Nanobody designs against a thioesterase family protein from Bdellovibrionota

Target sequence: MLESKFYPRFKDTDALGHINNASYSTWFEEARRPIFKFFVPDLDPKKWSLIIARIEVDFLAQGHYQKETTVKTWVEKVGNSSFVLVQEAYQENVVVARGKSFLVHFDYSTNKSVKIPDEIRKNLEALIVKGN

Starting nanobody, numbered sequentially along the chain: QVQLQESGGGLVQAGGSLRLSCAASERIFRTYNLGWFRQAPGREREFLAQISWDGYIFYYAESVKDRTTISRDNAKNTVYLEMNNLNADDTGIYFCAAGKNMGLVLPSYYDYWGQGTQVTVSS

Backbone model:
């Protein structure tokens, strides 16, 4: 399981000091970078090989300014050319947001999906949470 | 030249805890993601945990995540592995390793390795 730590800044909040819903989407995106690096180690846009086909986000509780946020990231399943990520944002052991992302390994030069290479598959499979 | 040096191994009772240290050269500590592997007798090296060079990203193997903590001390250029509730299956040589990317479980992705420290769990 990957865990990414974020410290909310004032710009991440609304006028009442609660975390804006858009901030969770940004932190979920940042937390996906280690997995993107499996496919594109330098994150070079010219070498990009992923499409995000769908994102789902649930806002489950109010988050608060000055509390550390931990984003947990894991893999739900790995298909032949696609995979599903699950993410949860926590403050003080309370889940405040949940996300699911549907990604496709993709070759932009041929405009087609591509099989996930075996070594990348092993890295994704190591992130599968058993019993869920 | 020693780039990574493990310490803190030894004999531990079953149900006990360990705390291992990995002292890194300043260059490696500041630019590489440090992690821990172990090797039981007759087995391949197994990934345990990794922490990013900036300290914001943590990766735990699912088999040990509930009893394992990785941390870093920037003043000492040192990464720590803490593991609780040890059993006989935790016996092995524990290695510190440095890699350029997070989330990689294969030993071939790691550029620098310590010499290892033995941990033996007894009943």
């Amino acid at each position: 399981m990957l865990e990414s730590k974020f410290y909310p800044r004032f710009k991440d909040t609304d006028a009442l000091g609660h975390i804006n819903n858009a901030s969770y989407s940004t932190w979920f995106e940042e937390a996906r970078r280690p997995i993107f690096k499996f496919f594109v180690p330098d994150l070079d846009p010219k070498k990009w090989s992923l499409i995000i086909a769908r994102i789902e986000v649930d806002f489950l509780a109010q988050g608060h300014y000055q509390k550390e946020t931990t984003v947990k990231t894991w893999v739900e399943k790995v298909g032949n050319s696609s995979f599903v990520l699950v993410q949860e944002a926590y403050q003080e052991n309370v889940v405040v947001a949940r996300g699911k992302s549907f990604l496709v390994h993709f070759d932009y030069s041929t405009n087609k999906s591509v099989k996930i290479p075996d070594e990348i598959r092993k890295n994704l499979e190591a992130l599968i949470v058993k019993g869920n | 030249q020693v780039q990574l040096q493990e310490s803190g191994g030894g004999l531990v009772q079953a149900g006990g805890s360990l705390r291992l240290s990995c002292a890194a050269s300043e260059r490696i500590f500041r630019t590489y993601n440090l992690g821990w592997f172990r090797q039981a007798p007759g087995r391949e090296r197994e990934f345990l945990a990794q922490i990013s060079w900036d300290g914001y990203i943590f990766y735990y193997a699912e088999s040990v995540k509930d009893r394992t903590t990785i941390s870093r001390d920037n003043a000492k250029n040192t990464v720590y592995l803490e593991m609780n509730n040890l059993n006989a299956d935790d016996t092995g040589i524990y290695f510190c390793a440095a890699g350029k990317n997070m989330g990689l479980v294969l030993p071939s992705y790691y550029d620098y390795w310590g010499q290892g420290t033995q941990v033996t769990v007894s009943s």

All structures and binding outcomes here are computed predictions, and none has been measured.

1. The Y59P, G103A and L106V form of the binder is predicted to grip the target far less tightly than the starting design, which remains the parent. In the parent, Y59 of CDR2 rests against the target's M1, L2 and L127, while G103 and L106 of CDR3 only graze its helices. The variant has no reliable placement. Proline removes the aromatic ring and constrains the backbone, a plausible cause, though the other substitutions may contribute.

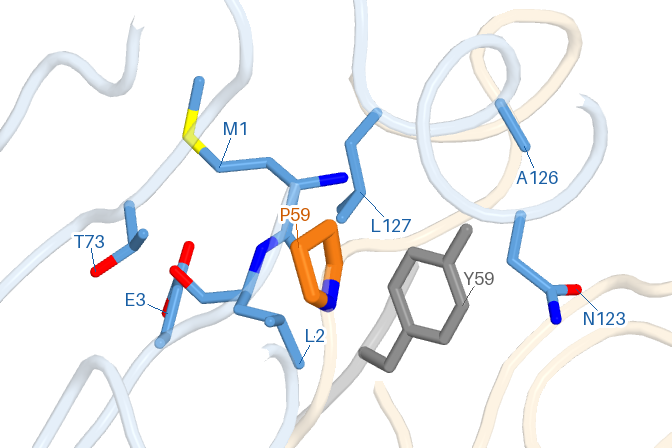
Y59P near target M1, L2 and L127, with the variant laid onto the parent's pose, the old side chain gray, the new one orange and target residues blue. The close-ups each come from a single predicted structure, whose polar contacts are dashed; the discussion ignores those that don't recur across predictions.

2. The substitutions here are Y56R, G99A and Y110W: predicted binding roughly holds, and the parent stays. In CDR2, R56 keeps the backbone hydrogen bond that tyrosine makes with target K5 but gives up the contact with target Y7. Binder I57 also leaves target P34. CDR3 positions 99 and 110 make no consistent contact before or after. The main chain at 56 seems to matter more than the ring.

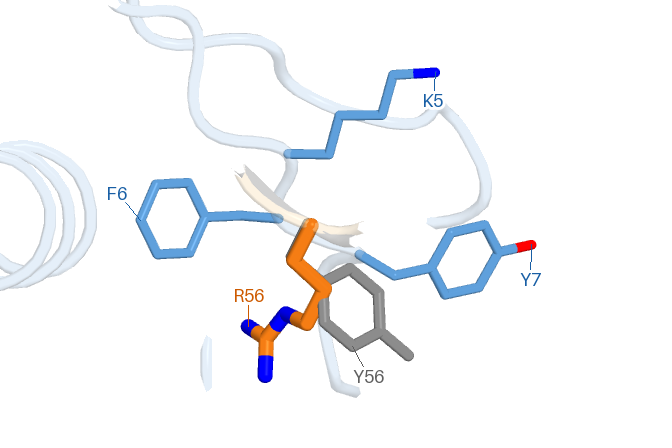
Y56R beside target K5, F6 and Y7.

3. Introduced together, Y56T and V105T give a predicted affinity far below the parent's, and are dropped. The model cannot place this binder with confidence. In the parent, V105 of CDR3 hydrogen-bonds through its backbone to target N123 and lies against A126. Threonine has a similar shape but brings a hydroxyl to that nonpolar contact, which may be costly. The loss of the ring at 56 seems a weaker explanation, since design 2 tolerates it.

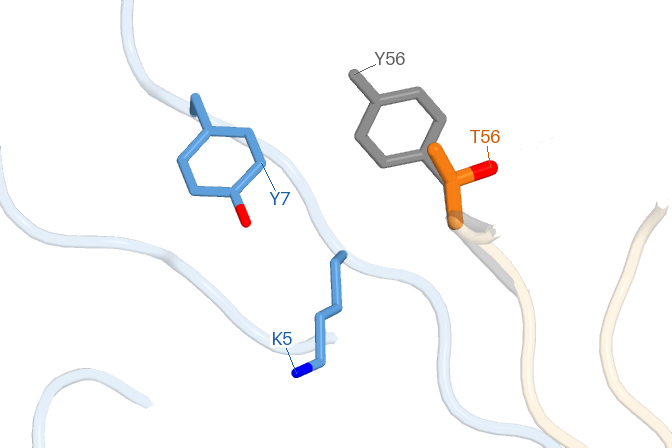
Y56T near target K5 and Y7, with the variant overlaid on the parent's pose.

4. For I57T, F58L and L104S, the model expects binding to rise, and this design becomes the parent. In CDR2, T57 exchanges isoleucine's contact with target P34 for a light touch on L2, E3 and S4. L58 keeps the backbone hydrogen bond to target E3 without phenylalanine's contact with K5. In CDR3, S104 only brushes target F38 and N123, where leucine sat against F38. Binder Y60 also loses its hold on target M1 and E3, and binder Y109 its hydrogen bond to E119. These losses do not explain the gain, and no single substitution can be credited.

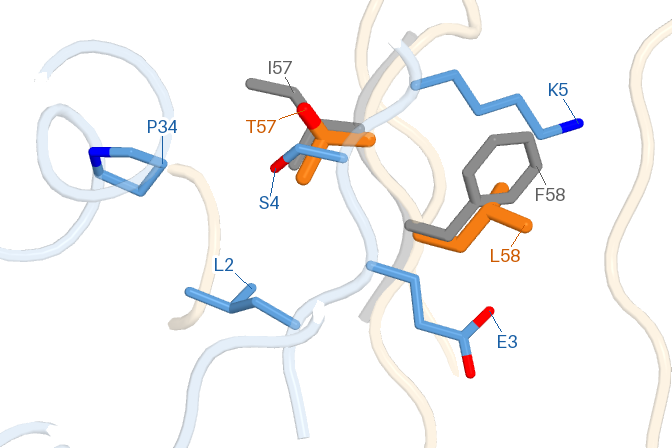
F58L and I57T beside target L2 to K5 and P34.

5. With Y56R and Y109Q in place, the target is predicted to be engaged far worse than by the parent, which is retained. No dependable pose emerges. The parent's Y109, in CDR3, leans on target E119, and the smaller, neutral glutamine offers neither a broad ring nor a complementary charge. Since R56 keeps its backbone bond to target K5 in design 2, position 109 is the likelier cause.

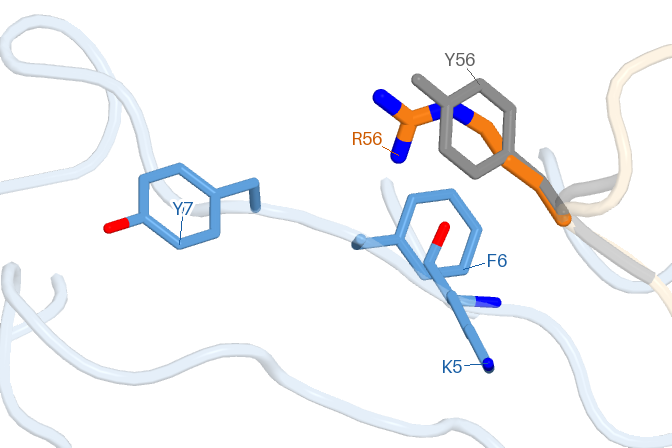
Y56R near target K5, F6 and Y7, with the variant superimposed on the parent's pose.

6. The N101G and G103T form is expected to hold the target much less tightly, and is set aside. In the parent these CDR3 residues merely skim the target, N101 at K37 and F38, and G103 at L2, F38 and N123. Such light contacts do not account for the variant's lack of a credible pose. Moving a glycine may alter the shapes the loop can adopt.

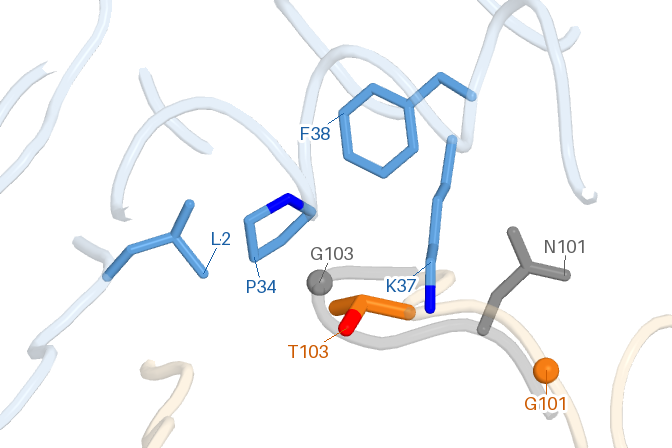
G103T and N101G near target L2, P34, K37 and F38.

7. Next come L58P and G103S: predicted binding worsens sharply, and the parent stands. The binder's position becomes uncertain. The parent's L58 pairs its backbone with E3 on the target's N-terminal strand. Proline has no amide hydrogen and fits poorly in paired strands, so it probably disrupts this arrangement. Any effect of serine at the lightly contacting position 103 cannot be separated out.

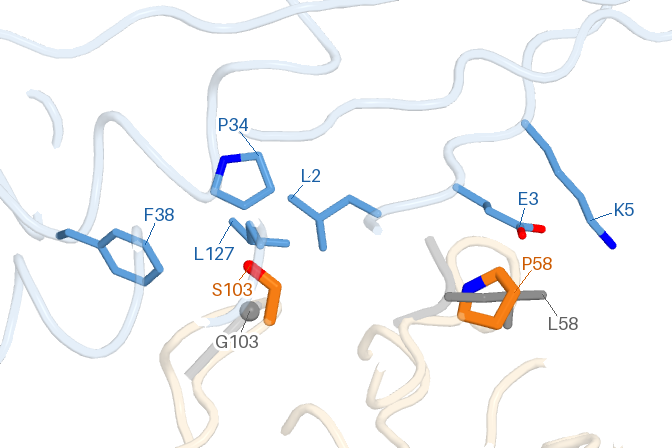
G103S and L58P near target L2, E3, P34 and F38, with the variant laid onto the parent's pose.

8. Introduced into the binder, T57A, Y59W and S108T give a severely compromised predicted affinity, with no trustworthy pose, and none is kept. The parent's T57 grazes the target strand, and S108 of CDR3 grazes E119. Y59 has the most substantial contacts, with target M1, L2 and L127. Tryptophan is also aromatic, but its larger ring may not fit where that strand meets the helix.

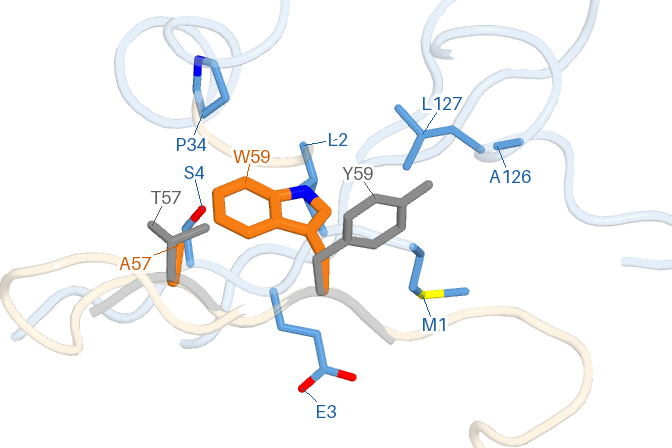
Y59W and T57A near target M1, L2, E3 and L127, with the variant overlaid on the parent's pose.

9. For Y56W, T57D and G103I, the model expects binding to fall steeply, so the parent is unchanged. It finds no convincing placement. Tryptophan adds bulk where the parent's Y56 bonds to the backbone of target K5, and aspartate puts a negative charge where T57 brushes target E3. Repulsion is a possible cause, as is strain from a branched isoleucine in place of the CDR3 glycine.

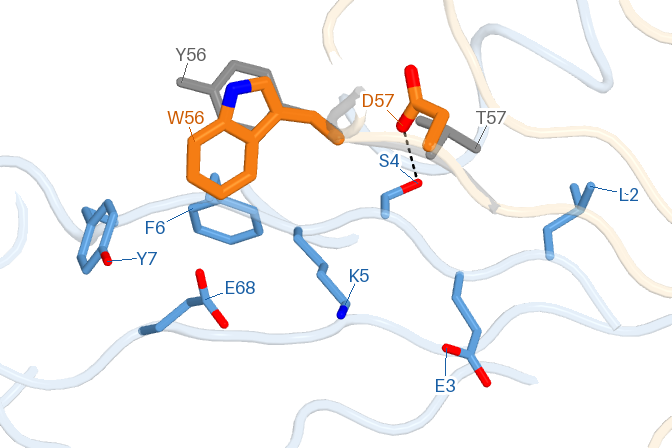
Y56W and T57D beside target L2 to Y7 and E68.

10. With Y56R and Y109R in place, the target is predicted to be engaged better than by the parent, and this design takes over that role. R109 forms a salt bridge with target E119, where tyrosine only leaned against it. R56 keeps the backbone bond to target K5, and binder Y60 regains its backbone bond to M1. Design 5 differs only in having glutamine at 109, so arginine is clearly favored over glutamine there, probably for its charge and reach. Whether R56 itself helps is unresolved.

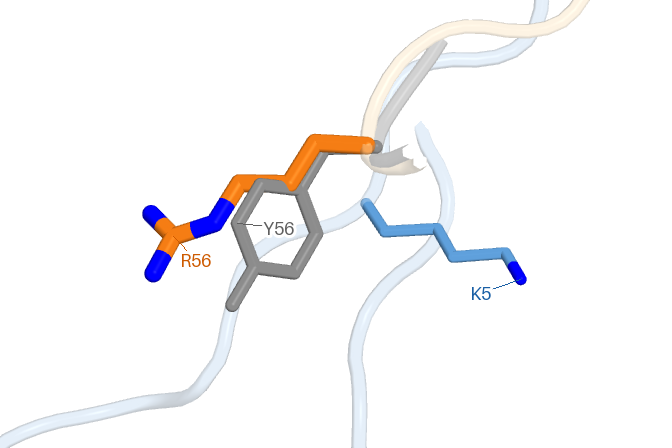
Y56R beside target K5.

11. The L58V, S104G and P107E form is predicted to grip the target far more weakly, and the parent is kept. The variant has no well-defined pose. In the parent, S104 now hydrogen-bonds to target N123, and glycine lacks its hydroxyl. Binder P107 makes no lasting contact, but replacing it may loosen CDR3. Valine can in principle keep the backbone bond from 58 to target E3, so the CDR3 substitutions are the more plausible causes.

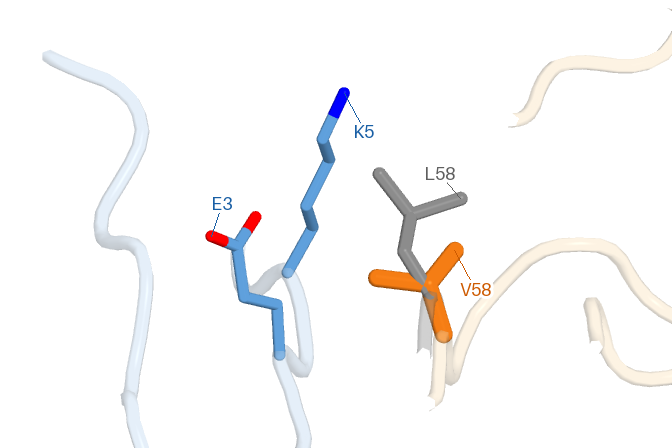
L58V beside target E3 and K5.

12. This design carries L58F and R109E: predicted binding is much worse, and neither goes forward. The model cannot settle on a placement. Phenylalanine at 58 pairs with target E3 in the starting design, so its return seems the lesser problem. Glutamate at 109 replaces the salt-bridge partner of target E119 with a like charge, and repulsion would fit the preference seen in design 10.

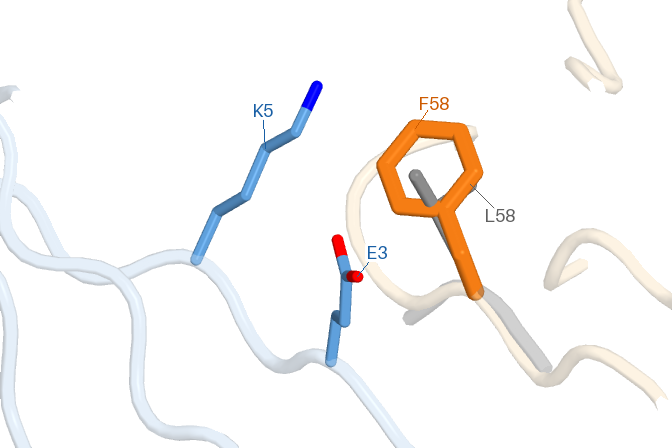
L58F near target E3 and K5, with the variant superimposed on the parent's pose.

13. Introduced into CDR3, N101V, S104H and V105W give a far lower predicted affinity and are discarded. No reliable pose remains. The parent's N101 only grazes target K37 and P41, but S104 and V105 hydrogen-bond to target N123, with the valine against A126. Histidine and tryptophan are much larger and may keep the loop from lying close to this helix.

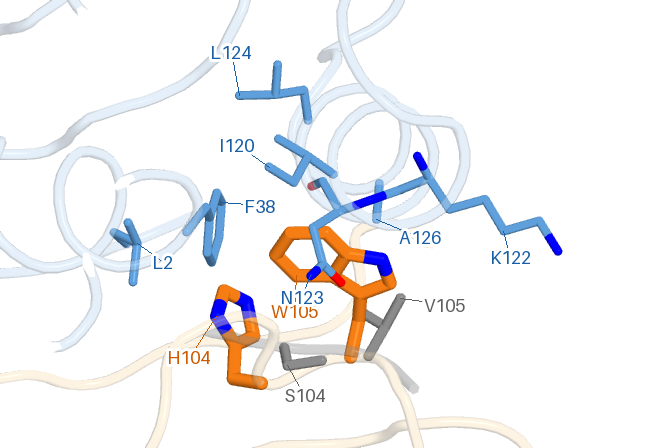
V105W and S104H near target F38, N123 and A126, with the variant laid onto the parent's pose.

14. For G55L, T57I and G103Y, the model expects binding to stay about level, and the parent is not replaced. In CDR2, L55 skims target K5 as glycine does, and I57 returns to target P34. Y103 lies against target P34 and K37, where glycine only brushes F38 and N123. Binder E62 gains contact with target M1, while binder Y59 loses M1 and binder M102 loses P34. The contacts appear to be traded rather than added. Position 103 can evidently take a large side chain, at least in this combination.

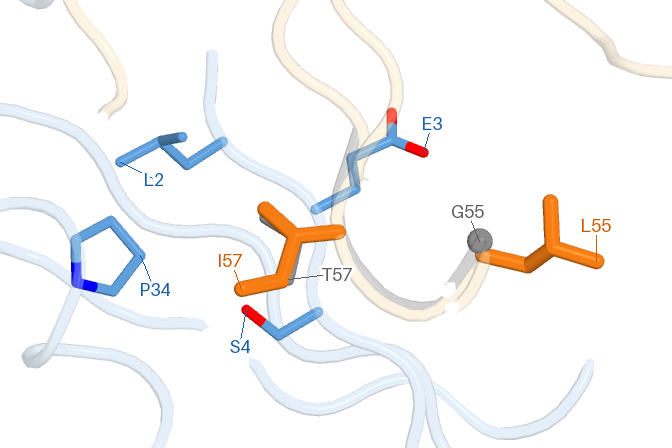
T57I and G55L near target L2, E3, S4 and P34.

15. With Y59M and V105W in place, the target is predicted to be engaged much worse than by the parent, which stays. The pose is again unreliable. Methionine removes the ring that meets target M1, L2 and L127, and tryptophan puts a large ring where valine meets target A126. V105W also appears in design 13, which points to crowding at 105, although it is never tested alone.

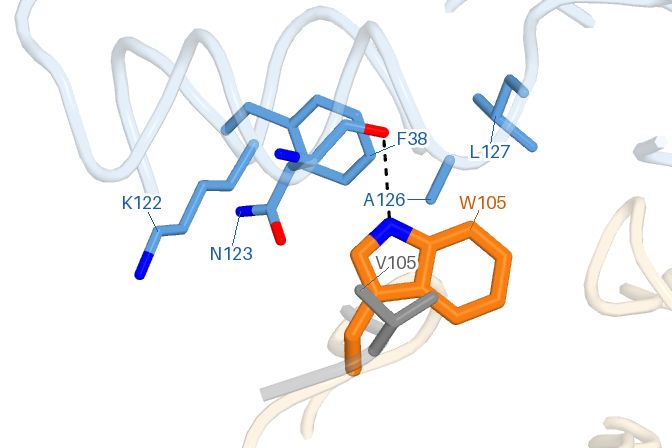
V105W beside target F38, N123, A126 and L127.

16. The L58K, Y59M and G103S form is predicted to grip the target less tightly, and is not adopted. K58 keeps the backbone bond to target E3. M59 holds target L2 and L127 but exchanges M1 for F38. S103, replacing a glycine with only glancing contacts, hydrogen-bonds to the backbone of target P34 and lies against P34 and F38, while binder M102 loses P34. Binder E62 adds contacts with target M1 and L127 and a backbone bond to A126. The contacts do not readily explain the decline. Still, M59 and S103 permit a pose here, which supports suspecting V105W in design 15 and L58P in design 7.

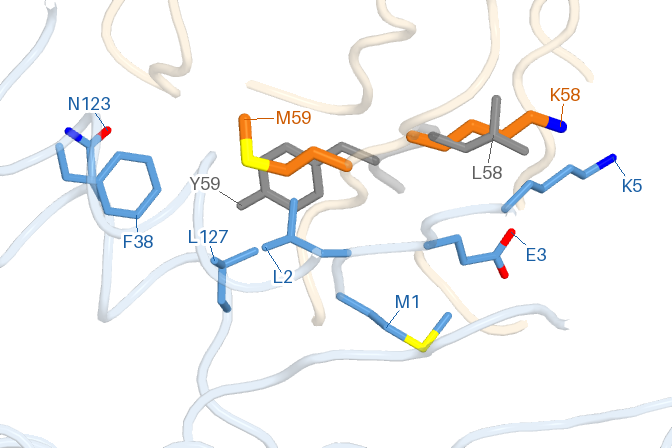
Y59M and L58K near target M1, L2, E3, F38 and L127.

The best overall is design 10, which carries Y56R, I57T, F58L, L104S and Y109R. It has a confidently modelled interface and is predicted to bind far better than the starting design.

Final sequence: QVQLQESGGGLVQAGGSLRLSCAASERIFRTYNLGWFRQAPGREREFLAQISWDGRTLYYAESVKDRTTISRDNAKNTVYLEMNNLNADDTGIYFCAAGKNMGSVLPSRYDYWGQGTQVTVSS

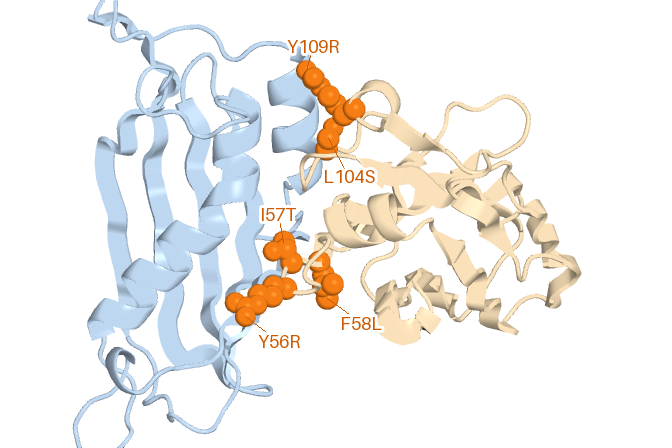
The final complex, with the target pale blue, the binder pale orange and the side chains that differ from the start as orange spheres.

The predictions favor a binder that pairs with the target's N-terminal strand while laying CDR3 against the helix from E119 to L127. Binder positions 56, 58 and 60 bond backbone to backbone with target K5, E3 and M1, and framework E62 also bonds to the M1 backbone. Side chains can vary at 56 and 58, with arginine and leucine in the best design. Tyrosine is preferred at 59, where it spans target M1, L2 and L127.

In CDR3, the predictions favor a small polar residue at 104 for target N123, a compact nonpolar valine at 105 for A126, and a positively charged arginine at 109 for E119. Binder M102 adds a nonpolar contact with target P34, and binder L106 lies along E119, K122 and N123. They disfavor proline at 58 or 59, tryptophan at 59, threonine or tryptophan at 105, and glutamine or glutamate at 109. Extra contacts from 103 bring no predicted gain. Since every design combines substitutions, these preferences are inferences, best supported at 109.